# Antibody substitutions at the surface of a BrnT family toxin

The target is a BrnT family toxin from Alphaproteobacteria.

Target sequence: MEFEWDENKRLANIAKHGIDFRIAITVFLAPAALRRSDRNEERWITIGPVRHRLVAVVWTPRGEAKRIISARPARPDEREDYARHVGGHPVG

Starting antibody Fv, numbered sequentially along each chain: VH: QVQLVQSGAEVKKPGASVKVSCKASGYSSENAAIHWVRQAPGQGLEWMGRIYPYSRRTKYAPRLQDRVTMTRDTSTSTVYMELSSLRSEDTAVYYCAREEPVISPMEYWGQGTTVTVSS VL: DVVMTQSPLSLPVTLGQPASISCKSSQSRNKEALVFLLNWFQQRPGQSPRRLIYEGSIRASGVPDRFSGSGSGTDFTLKISRVEAEDVGVYYCMQGFYQPPTFGQGTRLEIK

Modelled complex:
Amino acid sequence: MEFEWDENKRLANIAKHGIDFRIAITVFLAPAALRRSDRNEERWITIGPVRHRLVAVVWTPRGEAKRIISARPARPDEREDYARHVGGHPVG
Amino acid sequence: QVQLVQSGAEVKKPGASVKVSCKASGYSSENAAIHWVRQAPGQGLEWMGRIYPYSRRTKYAPRLQDRVTMTRDTSTSTVYMELSSLRSEDTAVYYCAREEPVISPMEYWGQGTTVTVSS
Amino acid sequence: DVVMTQSPLSLPVTLGQPASISCKSSQSRNKEALVFLLNWFQQRPGQSPRRLIYEGSIRASGVPDRFSGSGSGTDFTLKISRVEAEDVGVYYCMQGFYQPPTFGQGTRLEIK
């Protein structure tokens, strides 16, 4: 598993969303929802737990690596995607 | 508080299978994984795999993946670990352990199930 | 599989004295994230393991404050500021970042 990012974007993401890419990559370690988010290139959103909250991580493939573009709190529709794709009955 | 209660000790012959249960009680997150970890006599801890009970997603240690199966019964809050083609080196205490919260692994542990494989 | 190397493997300590256990990862790719899935467990004789530290430095509920964890990158340390008789047992680090999760070999703490 290999990850990369632009360092200035990592710092900007902390300033804007309070989320460091260095912890955001842990989203790939548990079941997650996946959305396409293509722009001018192949681009994905992985929605899953990071520490104790749902985070949407935007990334693009770079060979065997994932290049992290942004990480932010999951939006309501993304939270619904997570619940639907990962499964489980709603519990408190 | 979460409690994990495992099934009782087993004695098996080489080539047999064993199925160990782990029942969760108390409040718990339905998204949490149950891990299985074993410990041979006098040895350290070995991670065997994990299951997310409600999604049924599993992941197994590569060394065991052809012999281990993890399943669940959500109506009884029970997960199972089955290990097939038993060998003497599979003699161990088998533990279940639960995440709480998600990604914070193995906060709660079962009492362990001794499995003895002997001819 | 990523090897977590603990040192020392055997740790005799005089009551009331400090103890320190090292844990090092064989893998360094994206090592800045490893700490968030780095755990320490205590296994007292005849008992199930018990989580002491998670996220490298956060004490689990009910763990005395004489236990502390530190480290980053690939190098981590568990410290006991003053060893008590109840601290006898085997201590394991565990990483959950690289797949599959792996434990260190264990460090057996004894009172000398």

All structures and binding outcomes here are computed predictions, untested by experiment.

## CDR-H2 and the neighbouring loops

Trial 1. In the starting template, heavy-chain R50 hydrogen-bonds to the backbone of target L29, and light-chain L37 rests against target T26 and L29. Does heavy-chain R50I with light-chain L37F improve binding?

Result: No, a large regression is predicted, and the template stays. No reliable binding arrangement emerges. Isoleucine cannot make arginine's side-chain hydrogen bond, and phenylalanine may crowd the leucine's site, so either could be responsible.

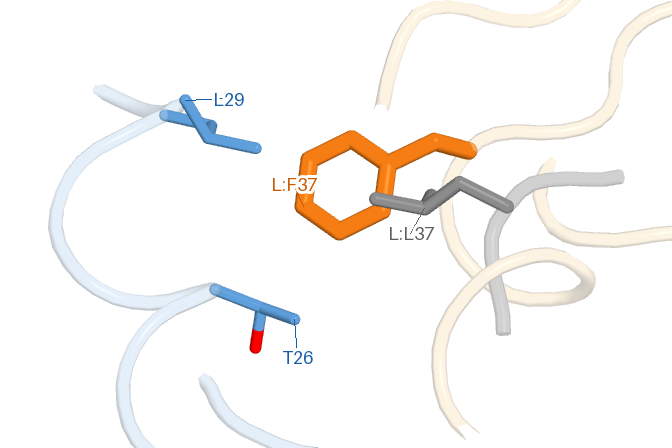
Light-chain L37F beside target T26 and L29, with the old side chain gray, the new one orange and target residues blue. The close-ups each come from a single predicted structure, whose polar contacts are dashed; some don't hold up in repeat predictions, and the text doesn't count them.

Trial 2. Heavy-chain R57 lies against target P31. Is R57F better, worse or the same as the template?

Result: Better in the prediction, and it becomes the template. Phenylalanine keeps the P31 contact, and its flat face probably suits the nonpolar proline ring. Heavy-chain Y52 gains target A30, and heavy-chain S55 gains target V86. Light-chain F97 reaches target F3, while it and light-chain L37 leave target L29.

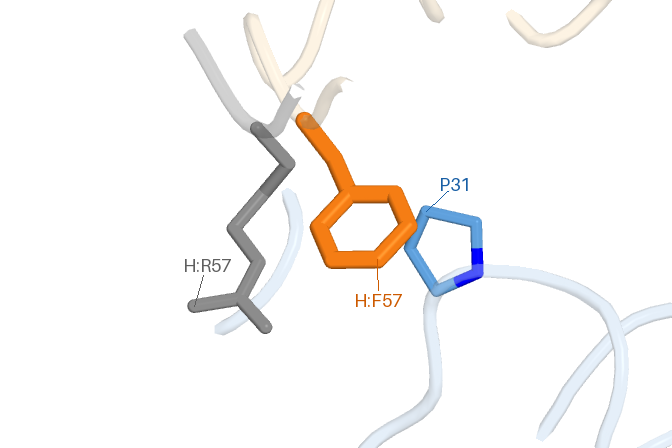
Heavy-chain R57F beside target P31.

Trial 3. Heavy-chain Y54 touches target G88, while light-chain N30 contacts target E2 and F3 and hydrogen-bonds to the F3 backbone. Would heavy-chain Y54H with light-chain N30V disrupt binding?

Result: Yes, predicted binding is severely disrupted. The antibody cannot be placed with confidence. Valine may give up the hydrogen bond without reaching far enough to compensate, though its effect is not isolated.

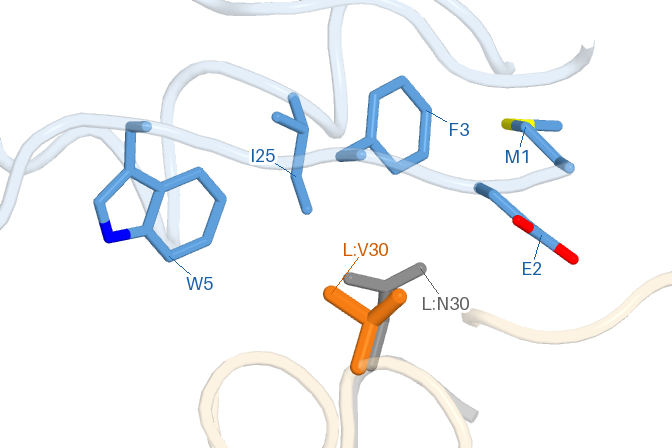
Light-chain N30V near target E2, F3 and W5.

Trial 4. Heavy-chain Y52 covers target A30 and P31, and heavy-chain V102 grazes target R51. Is Y52Q/V102D a stronger binder than the template?

Result: No, it is predicted to be far weaker. There is no dependable model of the complex. Losing the aromatic ring and placing a charge near nonpolar surface are both plausible causes.

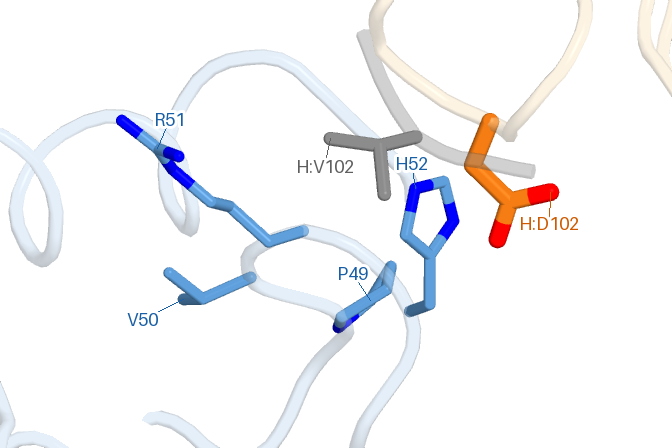
Heavy-chain V102D near target P49, R51 and H52.

Trial 5. Heavy-chain A32 has no stable target contact, and heavy-chain S55 touches target V86. What is the effect of A32S/S55L on binding?

Result: Negative, as modelled. Serine stays out of contact, while leucine touches target P31 as well as V86. These contacts do not explain the decline.

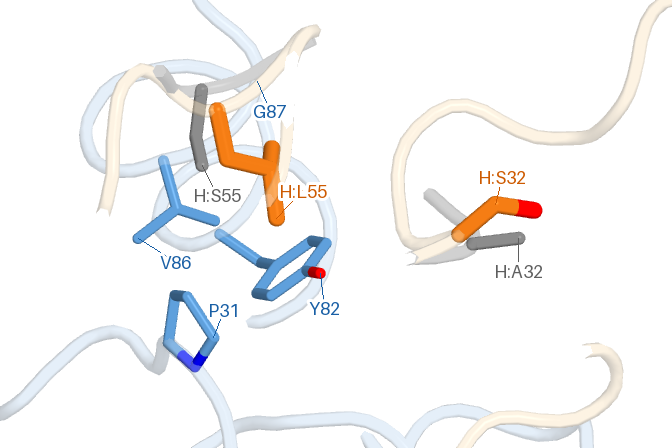
Heavy-chain A32S/S55L with target P31, Y82 and V86.

## CDR-L1 and CDR-H1

Trial 6. Light-chain A33 brushes target R22 and I25, and light-chain F36 leans on target R22 and I23. Would A33V/F36S bind less well than the template?

Result: No, it is expected to bind about as well, and is not kept. Valine meets target W5 and I25, and serine hydrogen-bonds to the target R22 backbone. Elsewhere the heavy chain gains contacts and the light chain loses some. The gains may offset the missing ring.

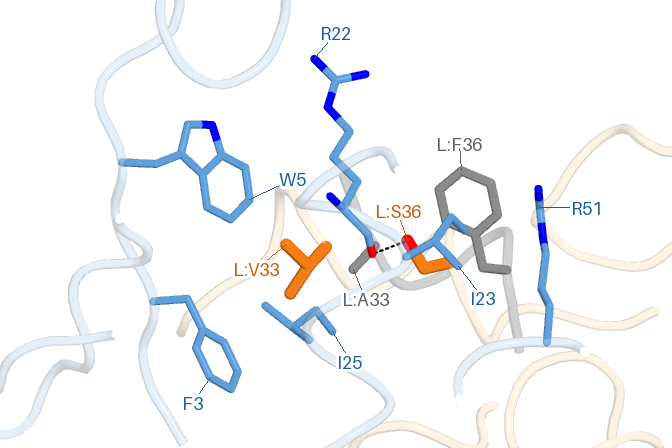
Light-chain A33V/F36S with target W5, R22, I23 and I25.

Trial 7. Heavy-chain N31 touches target G88 and H89 and hydrogen-bonds to the H89 backbone; light-chain A33 only skims target R22 and I25. Is heavy-chain N31F with light-chain A33V an improvement?

Result: Yes, a large predicted improvement, and both enter the template. Phenylalanine trades the target's loop near H89 for P49, L54 and Y82, while valine settles against target R22 and I25. Heavy-chain Y52 also gains a hydrogen bond to the target L29 backbone. Burying more nonpolar surface probably helps, although the credit belongs to the pair.

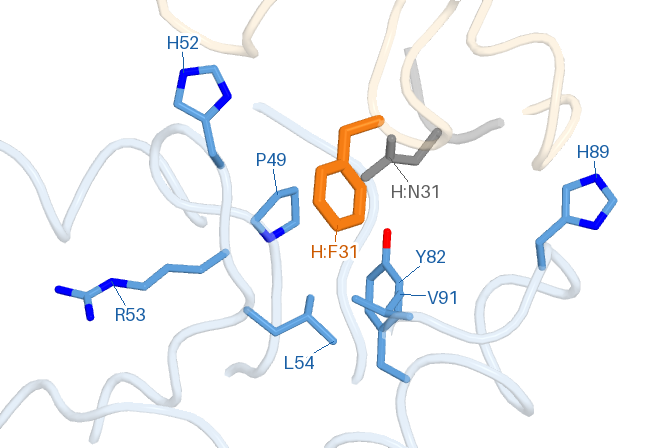
Heavy-chain N31F with target P49, L54, Y82 and H89.

Trial 8. Light-chain N30 touches target F3 and bonds to its backbone, and light-chain V33 contacts target R22 and I25. Is N30F/V33I better, worse or the same?

Result: Far worse, by prediction. Phenylalanine touches target E2 and F3 without the hydrogen bond, and isoleucine keeps valine's partners. Heavy-chain Y52 loses its bond to target L29, and light-chain E32 and F97 lose target W5 and F3, respectively. The added bulk may shift the antibody.

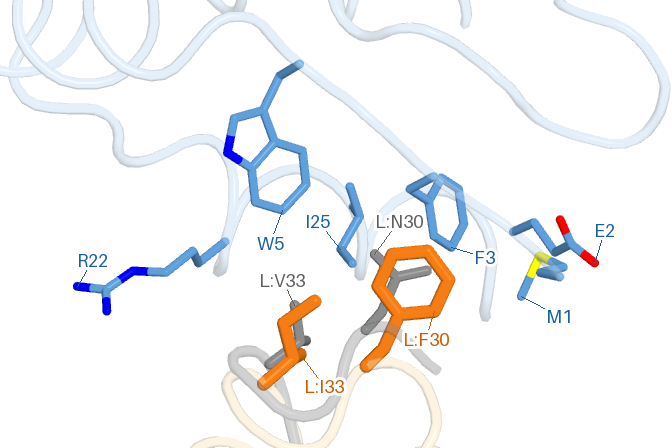
Light-chain N30F/V33I with target E2, F3, R22 and I25.

Trial 9. Light-chain N30 still bonds to target F3, and light-chain F36 rests on target R22 and I23. Would N30R/F36Y disrupt binding?

Result: Yes, computed binding suffers greatly. Arginine leaves target F3 for W5, while tyrosine keeps the ring's contacts. The same three contacts elsewhere vanish as in trial 8, suggesting a poor fit at light-chain position 30 without clearing the tyrosine.

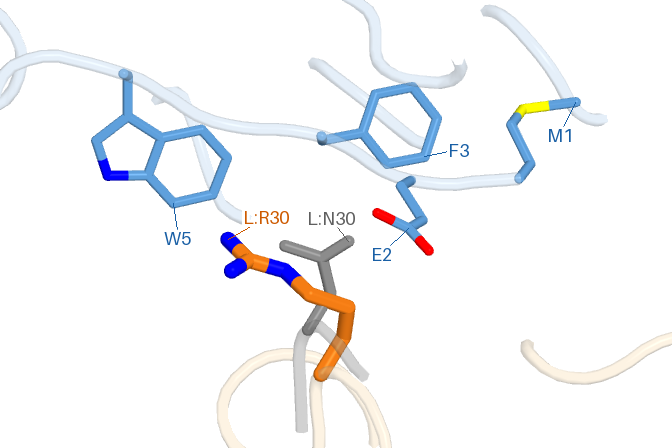
Light-chain N30R near target E2, F3 and W5.

Trial 10. Light-chain F36, against target R22 and I23, now changes alone. Is F36L a stronger binder than the template?

Result: No, it is modelled as weaker. Leucine touches the same residues, but light-chain E32 loses target W5. A broad ring probably covers this stretch of helix better than a smaller, branched side chain.

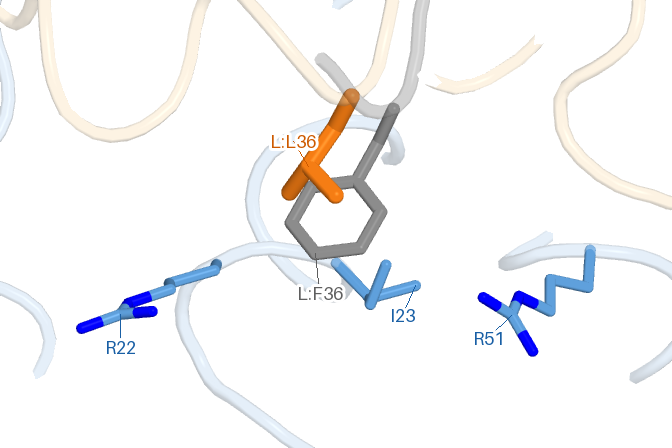
Light-chain F36L with target R22, I23 and R51.

## CDR-H3 and CDR-L1

Trial 11. Heavy-chain P101 contacts target R51 and H52, and light-chain N30 bonds to the target F3 backbone. What is the effect of heavy-chain P101D with light-chain N30M?

Result: Positive in the prediction, making this the template. Aspartate retains target H52, methionine spans target E2, F3 and W5, and heavy-chain V102 gains target T26 and L29. The F3 hydrogen bond goes, as does the contact of light-chain E32 with target W5. Flexible methionine may compensate by fitting where branched, aromatic or charged side chains cannot, though aspartate may also contribute.

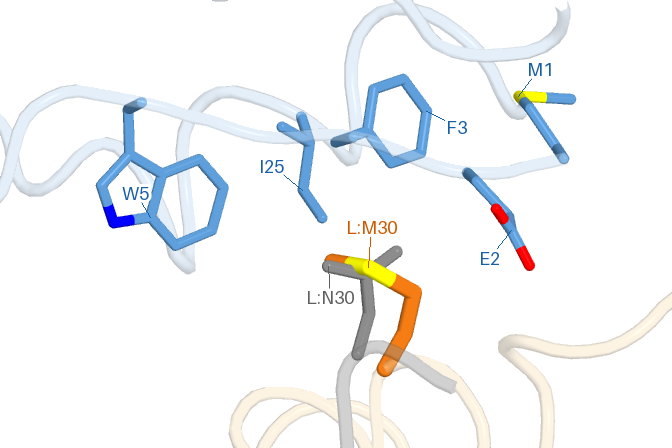
Light-chain N30M near target E2, F3 and W5.

Trial 12. Light-chain F36 covers target R22 and I23, and light-chain L37 covers target T26 and L29. Would F36I/L37G bind less well than the template?

Result: Yes, far less well, as computed. Isoleucine only grazes the helix, and glycine makes no lasting contact. Heavy-chain I103 replaces V102 against target T26, while contacts with target H52 and W5 drop away. Lost nonpolar bulk and a looser loop are likely causes.

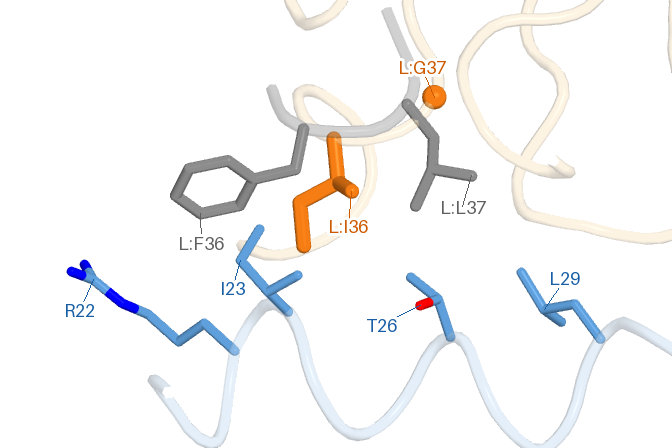
Light-chain F36I/L37G with target R22, I23, T26 and L29.

## Around the target's loops

Trial 13. Heavy-chain Y54 lightly touches target G87, G88 and H89, and light-chain R29 forms a salt bridge with target E2. Does heavy-chain Y54T with light-chain R29K improve binding?

Result: No, predicted binding is neither better nor worse, so the template stays. Threonine skims target G87 and G88, and lysine preserves the salt bridge, suggesting that either positive side chain serves.

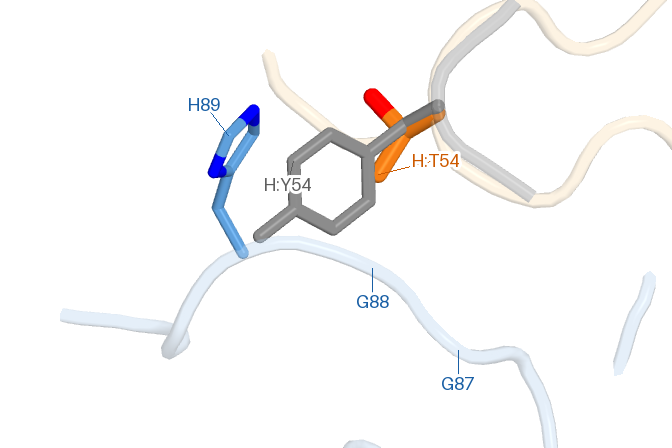
Heavy-chain Y54T near target G87, G88 and H89.

Trial 14. Neither heavy-chain E30 nor light-chain E32 consistently touches the target. Is heavy-chain E30V with light-chain E32A better, worse or the same?

Result: About the same in the model, and neither is kept. Valine just reaches target Y82, alanine stays clear, and heavy-chain I103 gains target T26. Both positions seem peripheral.

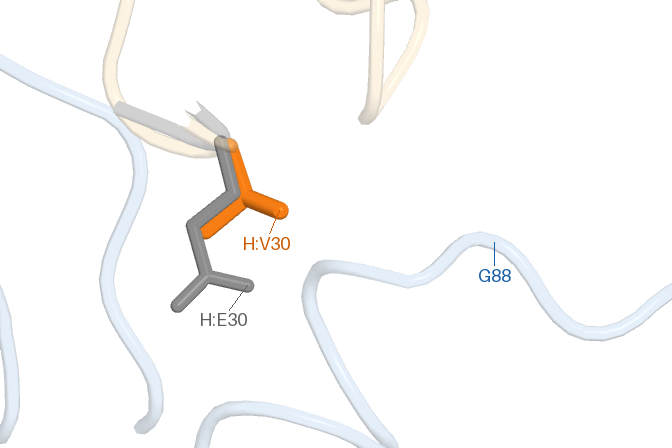
Heavy-chain E30V with target G88.

Trial 15. Heavy-chain P53 has no regular target contact, and heavy-chain Y54 brushes target G87 through H89. Would P53L/Y54N disrupt binding?

Result: No, predicted binding looks undisturbed, and the template is unchanged. Leucine finds no steady partner, while asparagine's backbone hydrogen-bonds to that of target G88. Heavy-chain F31 gains target R53, and heavy-chain D101 bonds to target H52. Such hydrogen bonds may add little because they replace bonds to water.

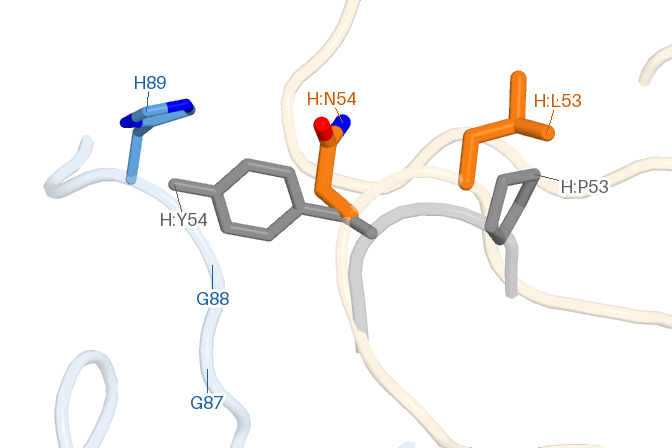
Heavy-chain P53L/Y54N near target G87, G88 and H89.

Trial 16. Heavy-chain F57 sits against target P31 and V86, and heavy-chain D101 touches target H52. Is F57M/D101E a stronger binder than the template?

Result: No, it is predicted to be roughly equivalent and is not kept. Methionine holds both nonpolar contacts, so a ring may be unnecessary there. Glutamate hydrogen-bonds to the backbones of target R51 and H52 and to the H52 side chain, without a net gain for the pair.

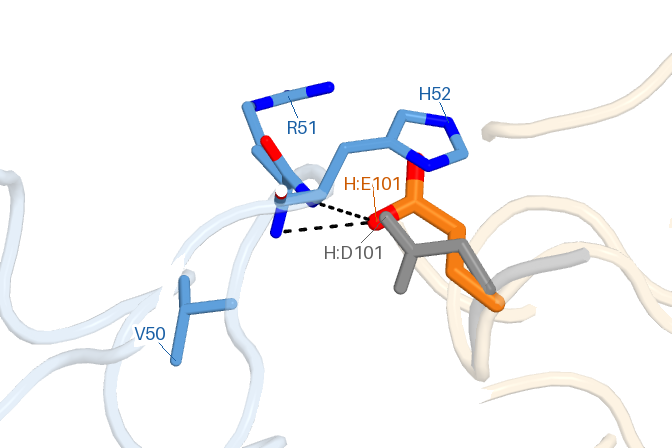
Heavy-chain D101E near target V50, R51 and H52.

## The whole interface

The best design comes from trial 11 and is predicted to bind far better than the start, with a confidently modelled interface. It carries heavy-chain N31F/R57F/P101D and light-chain N30M/A33V.

Final sequence: VH: QVQLVQSGAEVKKPGASVKVSCKASGYSSEFAAIHWVRQAPGQGLEWMGRIYPYSRFTKYAPRLQDRVTMTRDTSTSTVYMELSSLRSEDTAVYYCAREEDVISPMEYWGQGTTVTVSS VL: DVVMTQSPLSLPVTLGQPASISCKSSQSRMKEVLVFLLNWFQQRPGQSPRRLIYEGSIRASGVPDRFSGSGSGTDFTLKISRVEAEDVGVYYCMQGFYQPPTFGQGTRLEIK

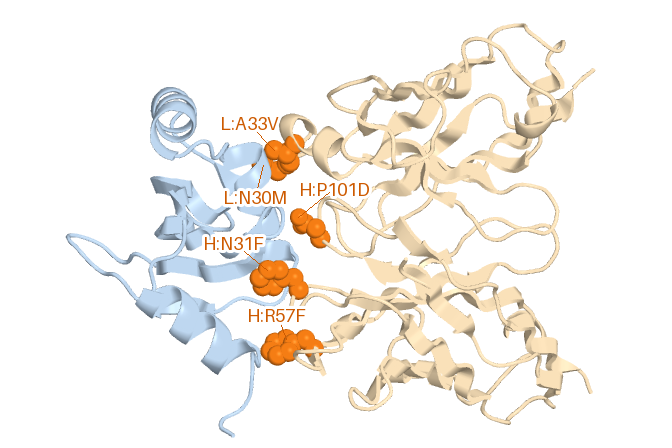
The final complex, with the target pale blue, the binder pale orange and side chains that differ from the start as orange spheres.

What does this target want from a binder?

The predictions favor well-fitted nonpolar side chains. On the heavy chain, that means a ring at 31 against target P49, L54 and Y82, tyrosine at 52 over target A30 and P31, and phenylalanine or methionine at 57 against target P31 and V86. Light-chain V33, F36, L37 and F97 join heavy-chain V102 along the target helix from R22 to L29, while flexible light-chain M30 covers target F3 and W5.

The favored design also keeps hydrogen bonds from heavy-chain R50 and Y52 to the target L29 backbone, a positive charge at light-chain 29 for target E2, and light-chain E55 opposite target R51. Either acidic residue suits heavy-chain 101 beside target H52. Heavy-chain 30, 53 and 54 and light-chain 32 allow some variation.

The predictions disfavor leucine at light-chain 36. On the less certain evidence of paired substitutions, they also argue against valine, phenylalanine or arginine at light-chain 30, phenylalanine or glycine at light-chain 37, and heavy-chain R50I, Y52Q/V102D and A32S/S55L. Extra contacts alone do not ensure better predicted binding.